# Fitting a minibinder to a DUF4286 protein

The target is a DUF4286 domain-containing protein from Acidobacteriota, possibly just one domain of it. The binding site combines a helical stretch with a neighbouring strand, and it presents both hydrophobic and charged side chains.

Target sequence: MFCYEVRAAVEDRLRGDFEAYMLAKHIADVLETGCFVRARFESNEGYYATSYIATDKGEIDRYLEHYTEAMRDDFKVHFPVGIELSRTISEE

The binder has 84 residues and meets this site with two helices.

Starting design: QSDVRKFKILINFPLETLKNSKNPERAYKILVAAAKRRAKKYIKALKKKGSKKAKKEIKKIKKMLKKFKKKAKKLLKKLKKKMQ

Predicted structure:
Amino acid sequence: MFCYEVRAAVEDRLRGDFEAYMLAKHIADVLETGCFVRARFESNEGYYATSYIATDKGEIDRYLEHYTEAMRDDFKVHFPVGIELSRTISEE
Amino acid sequence: QSDVRKFKILINFPLETLKNSKNPERAYKILVAAAKRRAKKYIKALKKKGSKKAKKEIKKIKKMLKKFKKKAKKLLKKLKKKMQ
């Protein structure tokens, strides 16, 4: 299986709103694309990690090609500033 | 993918997230409300289809939501007790 992980360094003033947005909307929207079979959402020291599990790398490639732009646009509408994102892909 | 399969995937992540939350009561409220809203969306779309298959899928989604709410409430109770 493959993991698509998005890390978010969130300014303190935005943490409550970010958590609410992720839990109420964003993760579910990503899962509804059908590219992933599982998600995890974790708060760590200094950042949040959202991990999406795909059955293979091709499913992550499909997400990035067809869906990531719309998801990033929606995210940016809700959080135009104050959140720094980084992304990794790994095999599990 | 069927709406039943989509909904099953959507309700799996909340239980693990709730287990690891630093504020489990707030997370519980958000996650249950979101699951209910998504179930209503799927049920509304399936009602428009009106087929025998769609009616069976509605029943499955309602059952899955009820089971999820039960599990989430039990988990919240355990987490609140642990935090005392």

All structures and outcomes here come from comparing computed models, and none is measured. Each trial makes replacements in the working design, meaning the best one so far, and is judged against it.

## 1. Glu16 to Lys, Arg26 to Leu

The binder's Glu16 has no steady contact with the target. Its Arg26 rests on target Gly16, hydrogen bonds to that residue's backbone and forms a salt bridge with target Glu19.

The variant with Lys16 and Leu26 should bind far less tightly than the working design, and it is dropped. Neither new residue holds a contact. Leucine cannot supply arginine's charge or side-chain hydrogen bonds, a likely cause, though the charge reversal at binder position 16 may contribute.

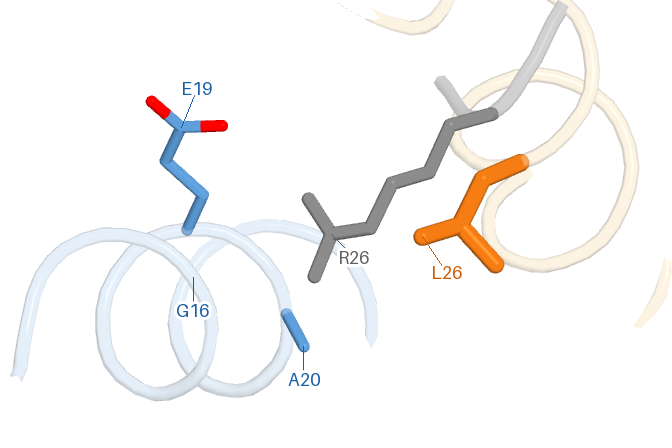
Arg26 to Leu, with the old side chain gray, the new one orange, and target Gly16, Glu19 and Ala20 blue. Only one of the repeated predictions is pictured each time, with dashes for its possible hydrogen bonds; the text goes by what most predictions agree on, which may be fewer bonds.

## 2. Phe13 to Leu, Ala27 to Ile, Ala33 to Pro

In the binder, Phe13 lies against target Ile27 and Ala39, Ala27 grazes target Leu23, and Ala33 has no steady partner.

Modelled with the target, this variant is seemingly a much weaker binder and is set aside. Leu13 keeps the old contacts and adds target Arg40, while the new isoleucine meets target Leu23. However, binder Leu10 loses target Glu32, and binder Arg37 loses its hydrogen bond to target Ala24. Proline, which lacks the backbone NH that a helix relies on, may distort the second helix.

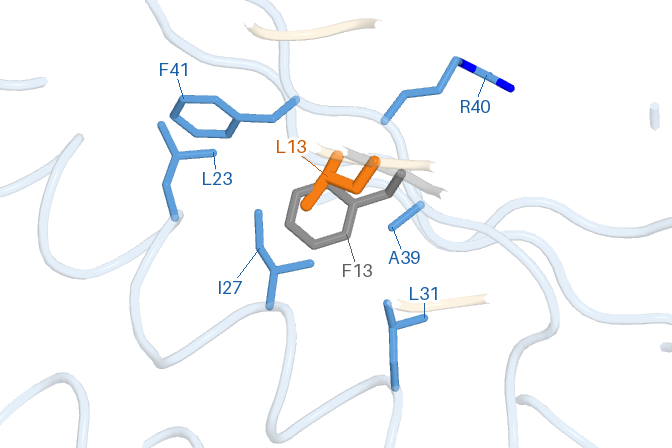
Phe13 to Leu among target Leu23, Ile27, Leu31, Ala39, Arg40 and Phe41.

## 3. Phe13 to Ile, Thr17 to Leu, Arg37 to Gln

Binder Phe13 again starts against target Ile27 and Ala39. Binder Thr17 just reaches target Leu23 and Phe41, and binder Arg37 hydrogen bonds to the backbone of target Ala24.

Predicted affinity after these replacements stands far below that of the working design, which stays. Ile13 trades target Ile27 for target Leu31, Leu17 settles against target Leu23 and Phe41, and Gln37 loses the hydrogen bond. Binder Lys22 also comes near target Arg15. Repulsion there, with less packing around target Gly16 and Glu32, may outweigh the gains.

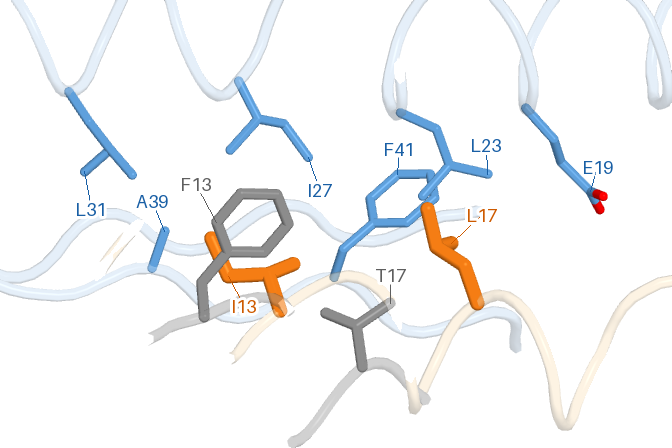
Phe13 to Ile and Thr17 to Leu, near target Leu23, Ile27, Leu31, Ala39 and Phe41.

## 4. Gln1 to Met, Ala27 to Ile, Leu31 to Ile

The binder's Gln1 brushes target Gly34. Its Ala27 hardly reaches target Leu23, which its Leu31 contacts fully.

This variant should bind more tightly, and it becomes the working design. Both isoleucines sit against target Leu23, Met1 skims target Gly34 and Phe36, and binder Thr17 gains a hydrogen bond to the backbone of target Phe41. Better hydrophobic cover for Leu23 is a plausible reason, although no replacement is tested alone.

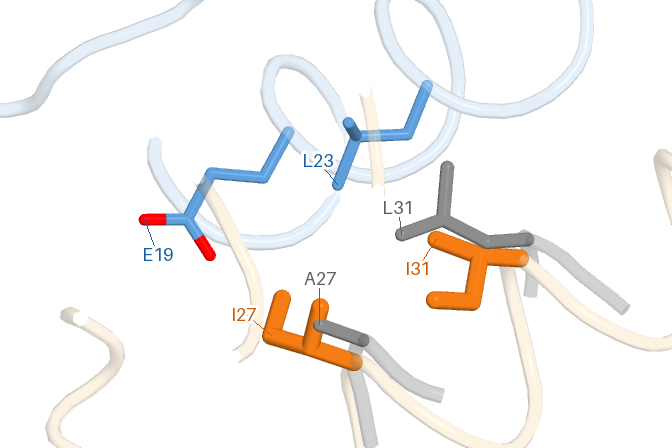
Ala27 to Ile and Leu31 to Ile, beside target Glu19 and Leu23.

## 5. Phe13 to Asp, Thr17 to Val, Arg38 to Tyr

Binder Phe13 now touches target Ile27, Leu31 and Ala39, while binder Thr17 meets target Leu23 and the Phe41 backbone. The binder's Arg38 lies on target Ala28, hydrogen bonds to the backbone of target Lys25 and forms salt bridges with target Asp29 and Glu32.

In the modelled complex, this variant looks a far weaker binder, so it is discarded. Asp13 takes over the backbone bond that Val17 cannot make, but leaves target Ile27 and Leu31. Tyr38 keeps its predecessor's contacts except for the salt bridges. Putting charge on a hydrophobic patch and removing it from beside an acidic one probably both hurt.

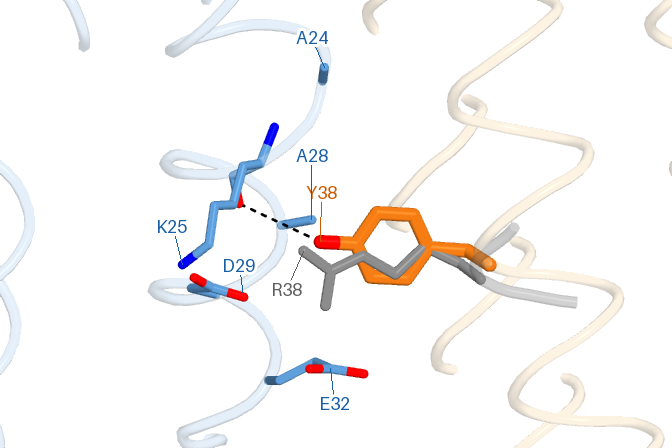
Binder Arg38 to Tyr, with target Ala24, Lys25, Ala28, Asp29 and Glu32.

## 6. Phe13 to Leu, Pro14 to Tyr

The binder's Phe13 covers target Ile27, Leu31 and Ala39, whereas its neighbour Pro14 makes no lasting contact.

Computed affinity after these replacements stands above that of the working design, and both are carried forward. Leu13 contacts target Ile27, Ala39 and Arg40. Tyr14 leans on target Leu23 and hydrogen bonds to its backbone, and binder Glu16 gains a salt bridge with target Arg38. The benefit may come from putting an idle position to use, or from relieving the first helix of a proline.

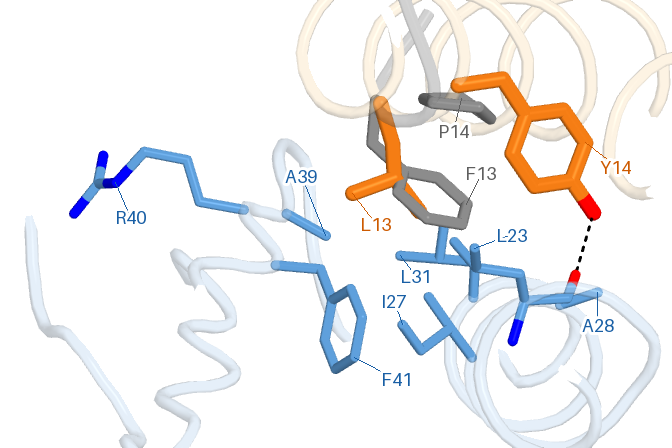
Phe13 to Leu and Pro14 to Tyr, with target residues including Leu23, Ile27, Ala39 and Arg40.

## 7. Ile30 to Leu, Tyr42 to Lys

Binder Ile30 rests on target Ala20 and Leu23, and binder Tyr42 on target Glu32.

The variant should bind about as well as the working design, which is retained. Leu30 keeps only target Ala20. Lys42 forms a salt bridge with target Glu32, but binder Arg38 and Lys41 lose theirs, so the added charge seems merely to change which residue pairs with that glutamate.

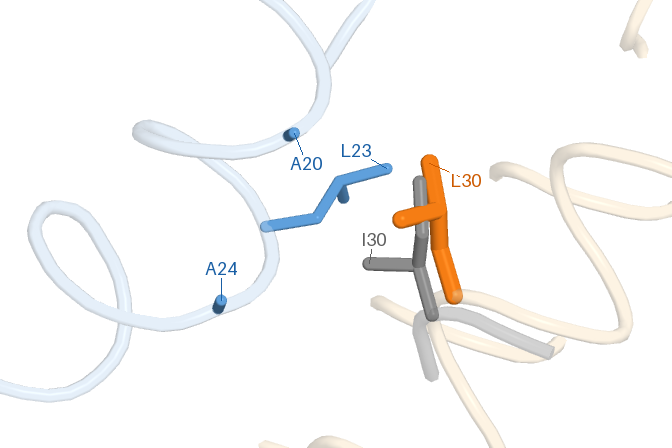
Ile30 to Leu, facing target Ala20, Leu23 and Ala24.

## 8. Met1 to Gln, Leu13 to Phe, Ile27 to Val

The binder's Met1 touches target Gly34, and its Leu13 touches target Ile27, Ala39 and Arg40. Its own Ile27 meets target Leu23.

Modelled in complex, the variant is seemingly no different as a binder and is not adopted. Gln1 adds a hydrogen bond to the target's Gly34 backbone, Val27 keeps target Leu23, and Phe13 extends to target Leu23 and Phe41. Binder Ile9, Leu10 and Tyr14 each lose some packing, so the larger ring may gain at its neighbours' expense.

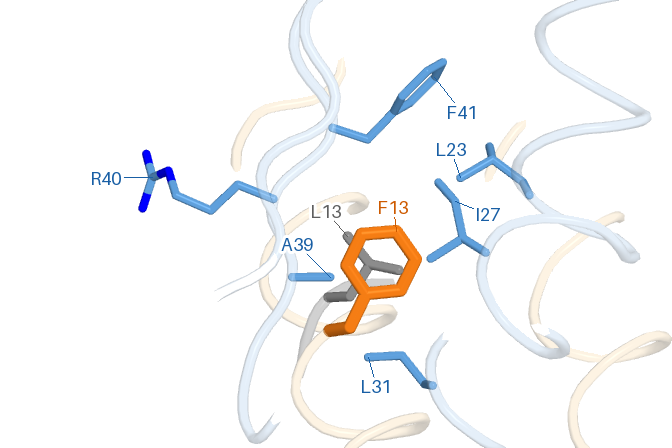
Leu13 to Phe, with target Leu23, Ile27, Leu31, Ala39, Arg40 and Phe41.

## 9. Leu10 to Phe, Leu13 to Lys, Arg37 to Leu

Binder Leu10 sits against target Ala28 and Leu31, and binder Leu13 against target Ile27, Ala39 and Arg40. Binder Arg37 now only grazes target Ala24.

Expected affinity falls far below that of the working design, and the replacements are dropped. The model cannot place this binder reliably, so there are no contacts to interpret. Extra bulk at position 10 and a charge at 13 could each disrupt the hydrophobic centre.

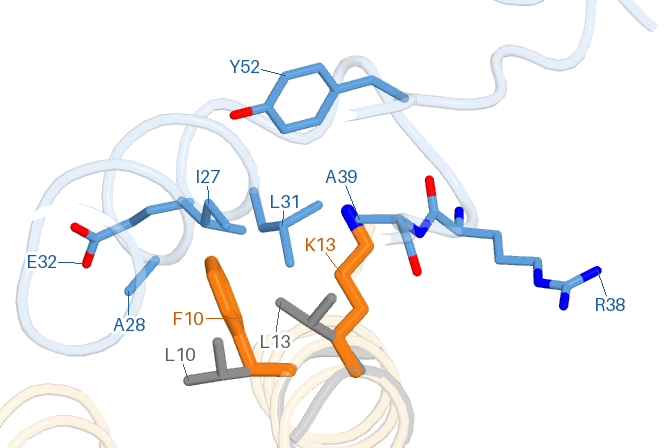
Leu13 to Lys and Leu10 to Phe, laid onto the earlier design's pose near target Ile27, Ala28, Leu31 and Ala39.

## 10. Leu13 to Phe, Tyr14 to Phe

Binder Leu13 spans target Ile27, Ala39 and Arg40, while binder Tyr14 touches target Leu23 and bonds to its backbone.

The double phenylalanine variant should bind about as tightly as the working design, which stays. Phe13 again reaches target Leu23 and Phe41. Phe14, lacking the hydroxyl, loses the hydrogen bond and most of the contact. Binder Arg37 and Arg38 gain bonds to the target backbone, which may compensate.

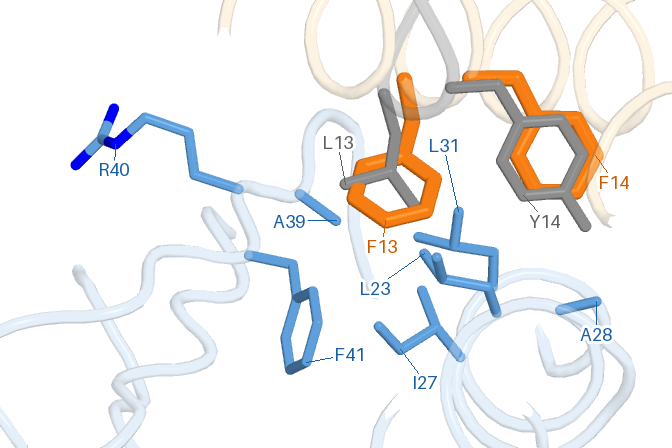
Leu13 to Phe and Tyr14 to Phe, near target Leu23, Ile27, Ala39, Arg40 and Phe41.

## 11. Leu10 to Ile, Ile31 to Leu, Tyr42 to Lys

In the binder, Leu10 contacts target Ala28 and Leu31, Ile31 brushes target Leu23, and Tyr42 lies along target Glu32.

Predicted affinity stands level with that of the working design, so nothing is carried forward. Ile10 keeps the same partners, suggesting that a similar aliphatic side chain fits here, and the new leucine meets target Leu23. Lys42 once more pairs with target Glu32 as binder Arg38 and Lys41 lose their salt bridges to it.

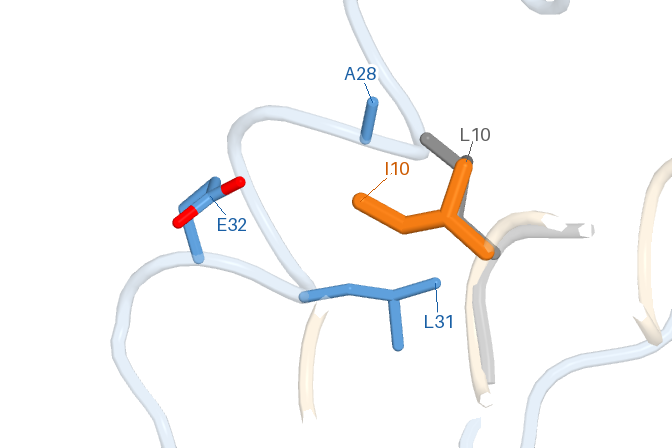
Leu10 to Ile, beside target Ala28, Leu31 and Glu32.

## 12. Arg5 to Ile, Arg37 to Leu

Both binder arginines make only glancing contact, Arg5 with target Val37 and Arg37 with target Ala24.

This variant should bind about as well as the working design, and it is not kept. Neither new side chain engages the target, and binder Glu16 loses its salt bridge. Both replaced positions appear peripheral in this design.

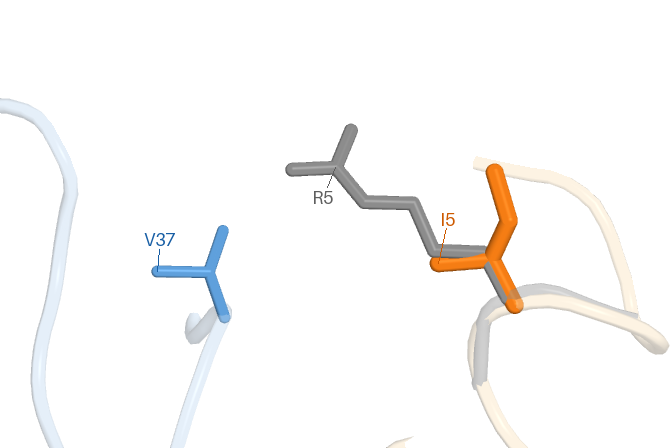
Arg5 to Ile, with target Val37.

## 13. Leu10 to Glu, Glu16 to Arg, Lys41 to Gln

Binder Leu10 covers target Ala28 and Leu31. Salt bridges join binder Glu16 to target Arg38 and binder Lys41 to target Glu32.

The modelled variant appears a much weaker binder and is rejected. Glu10 scarcely reaches target Ala28, and Arg16 and Gln41 have no steady partners. Since the Glu16 and Lys41 bridges each vanish in earlier trials without evident cost, exchanging a hydrophobic contact for a charge at position 10 is the leading suspect.

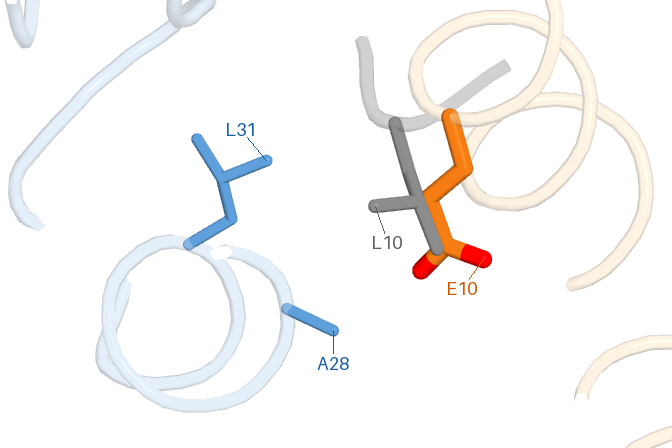
Leu10 to Glu, opposite target Ala28 and Leu31.

## 14. Lys6 to Ser, Ile27 to Arg, Ala34 to Ile

Binder Lys6 lies against target Glu32 and hydrogen bonds to its backbone. Binder Ile27 and Ala34 touch target Leu23 and Ala24, respectively.

Computed affinity stands below that of the working design, which remains. Ser6 touches target Leu31 and Glu32 without the hydrogen bond. Arg27 adds a salt bridge to target Glu19, and Ile34 spreads onto target Leu23. Meanwhile binder Arg26 loses its bond to target Gly16. The lost backbone bonds may matter, but with gains alongside them, the contacts do not clearly explain the decline.

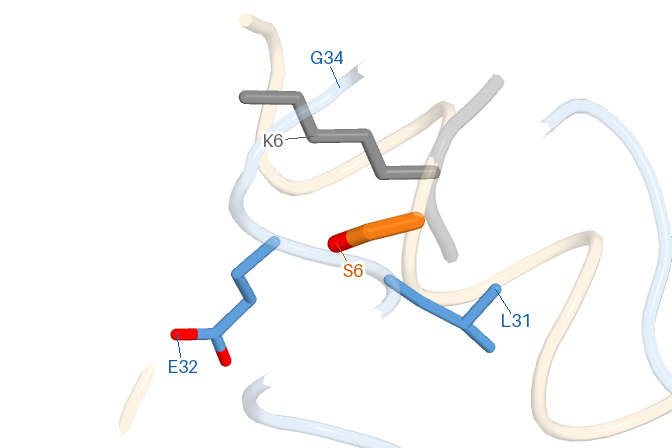
Lys6 to Ser, near target Leu31, Glu32 and Gly34.

## 15. Leu10 to Met, Leu13 to Ala

Between them, these binder leucines cover target Ile27, Ala28, Leu31, Ala39 and Arg40.

The variant should bind less tightly than the working design, so it is left behind. Met10 retains only target Ala28, and Ala13 only target Ala39. Alanine is probably too short to span the target's helix and strand, and flexible methionine may fit less snugly than leucine.

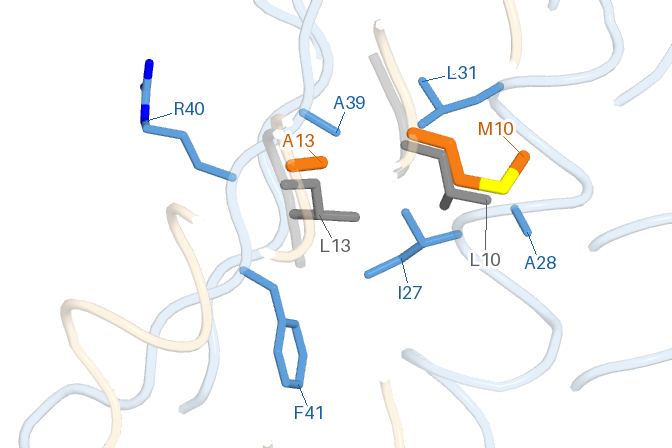
Leu13 to Ala and Leu10 to Met, with target Ile27, Ala28, Leu31, Ala39, Arg40 and Phe41.

## 16. Glu16 to Asp, Tyr42 to Phe

Binder Glu16 pairs with target Arg38, and binder Tyr42 rests on target Glu32.

Modelled with the target, this variant seems neither stronger nor weaker, and the working design stands. Asp16 forms its salt bridge with target Arg40 instead, while Phe42 still meets target Glu32. Either arginine apparently serves as a partner, and the tyrosine hydroxyl looks dispensable.

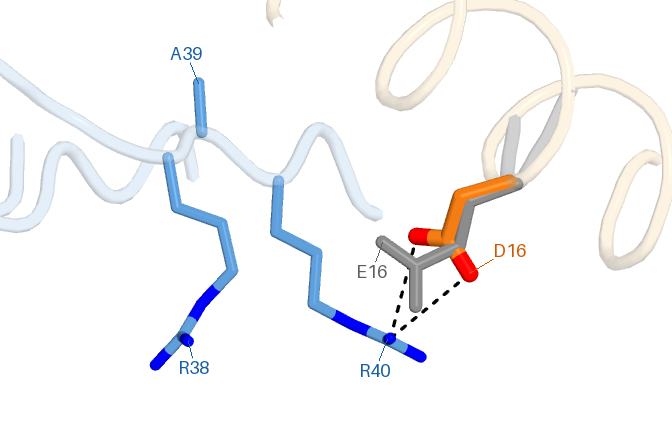
Glu16 to Asp, beside target Arg38, Ala39 and Arg40.

## What this target wants from a binder

The best design comes from trial 6 and is predicted to bind far better than the start. It carries Gln1 to Met, Ala27 to Ile and Leu31 to Ile from trial 4, plus Phe13 to Leu and Pro14 to Tyr.

Final design: MSDVRKFKILINLYLETLKNSKNPERIYKIIVAAAKRRAKKYIKALKKKGSKKAKKEIKKIKKMLKKFKKKAKKLLKKLKKKMQ

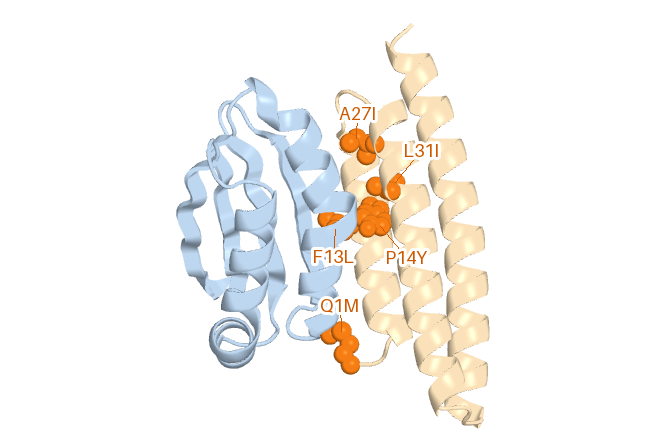
The final complex, with the target pale blue, the binder pale orange and side chains that differ from the start as orange spheres.

Because replacements come in groups, lessons about single positions are inferences. The predictions favor a hydrophobic centre: Leu or Ile at binder position 10 against target Ala28 and Leu31, and Leu or Phe at 13 against target Ile27 and Ala39. Around target Leu23, they favor an aromatic residue at binder position 14 and aliphatic ones at 27 and 30.

At the rim, they favor keeping binder Arg26 for target Gly16 and Glu19, binder Arg38 for target Asp29 and Glu32, and probably binder Lys6 for the target's Glu32 backbone. Binder positions 1, 5, 37 and 42 look tolerant, and another positive charge beside target Glu32 brings no predicted gain. The models argue against charges at binder positions 10 and 13, a very small side chain at 13, proline within the second helix, and uncharged replacements for the arginines at 26 and 38.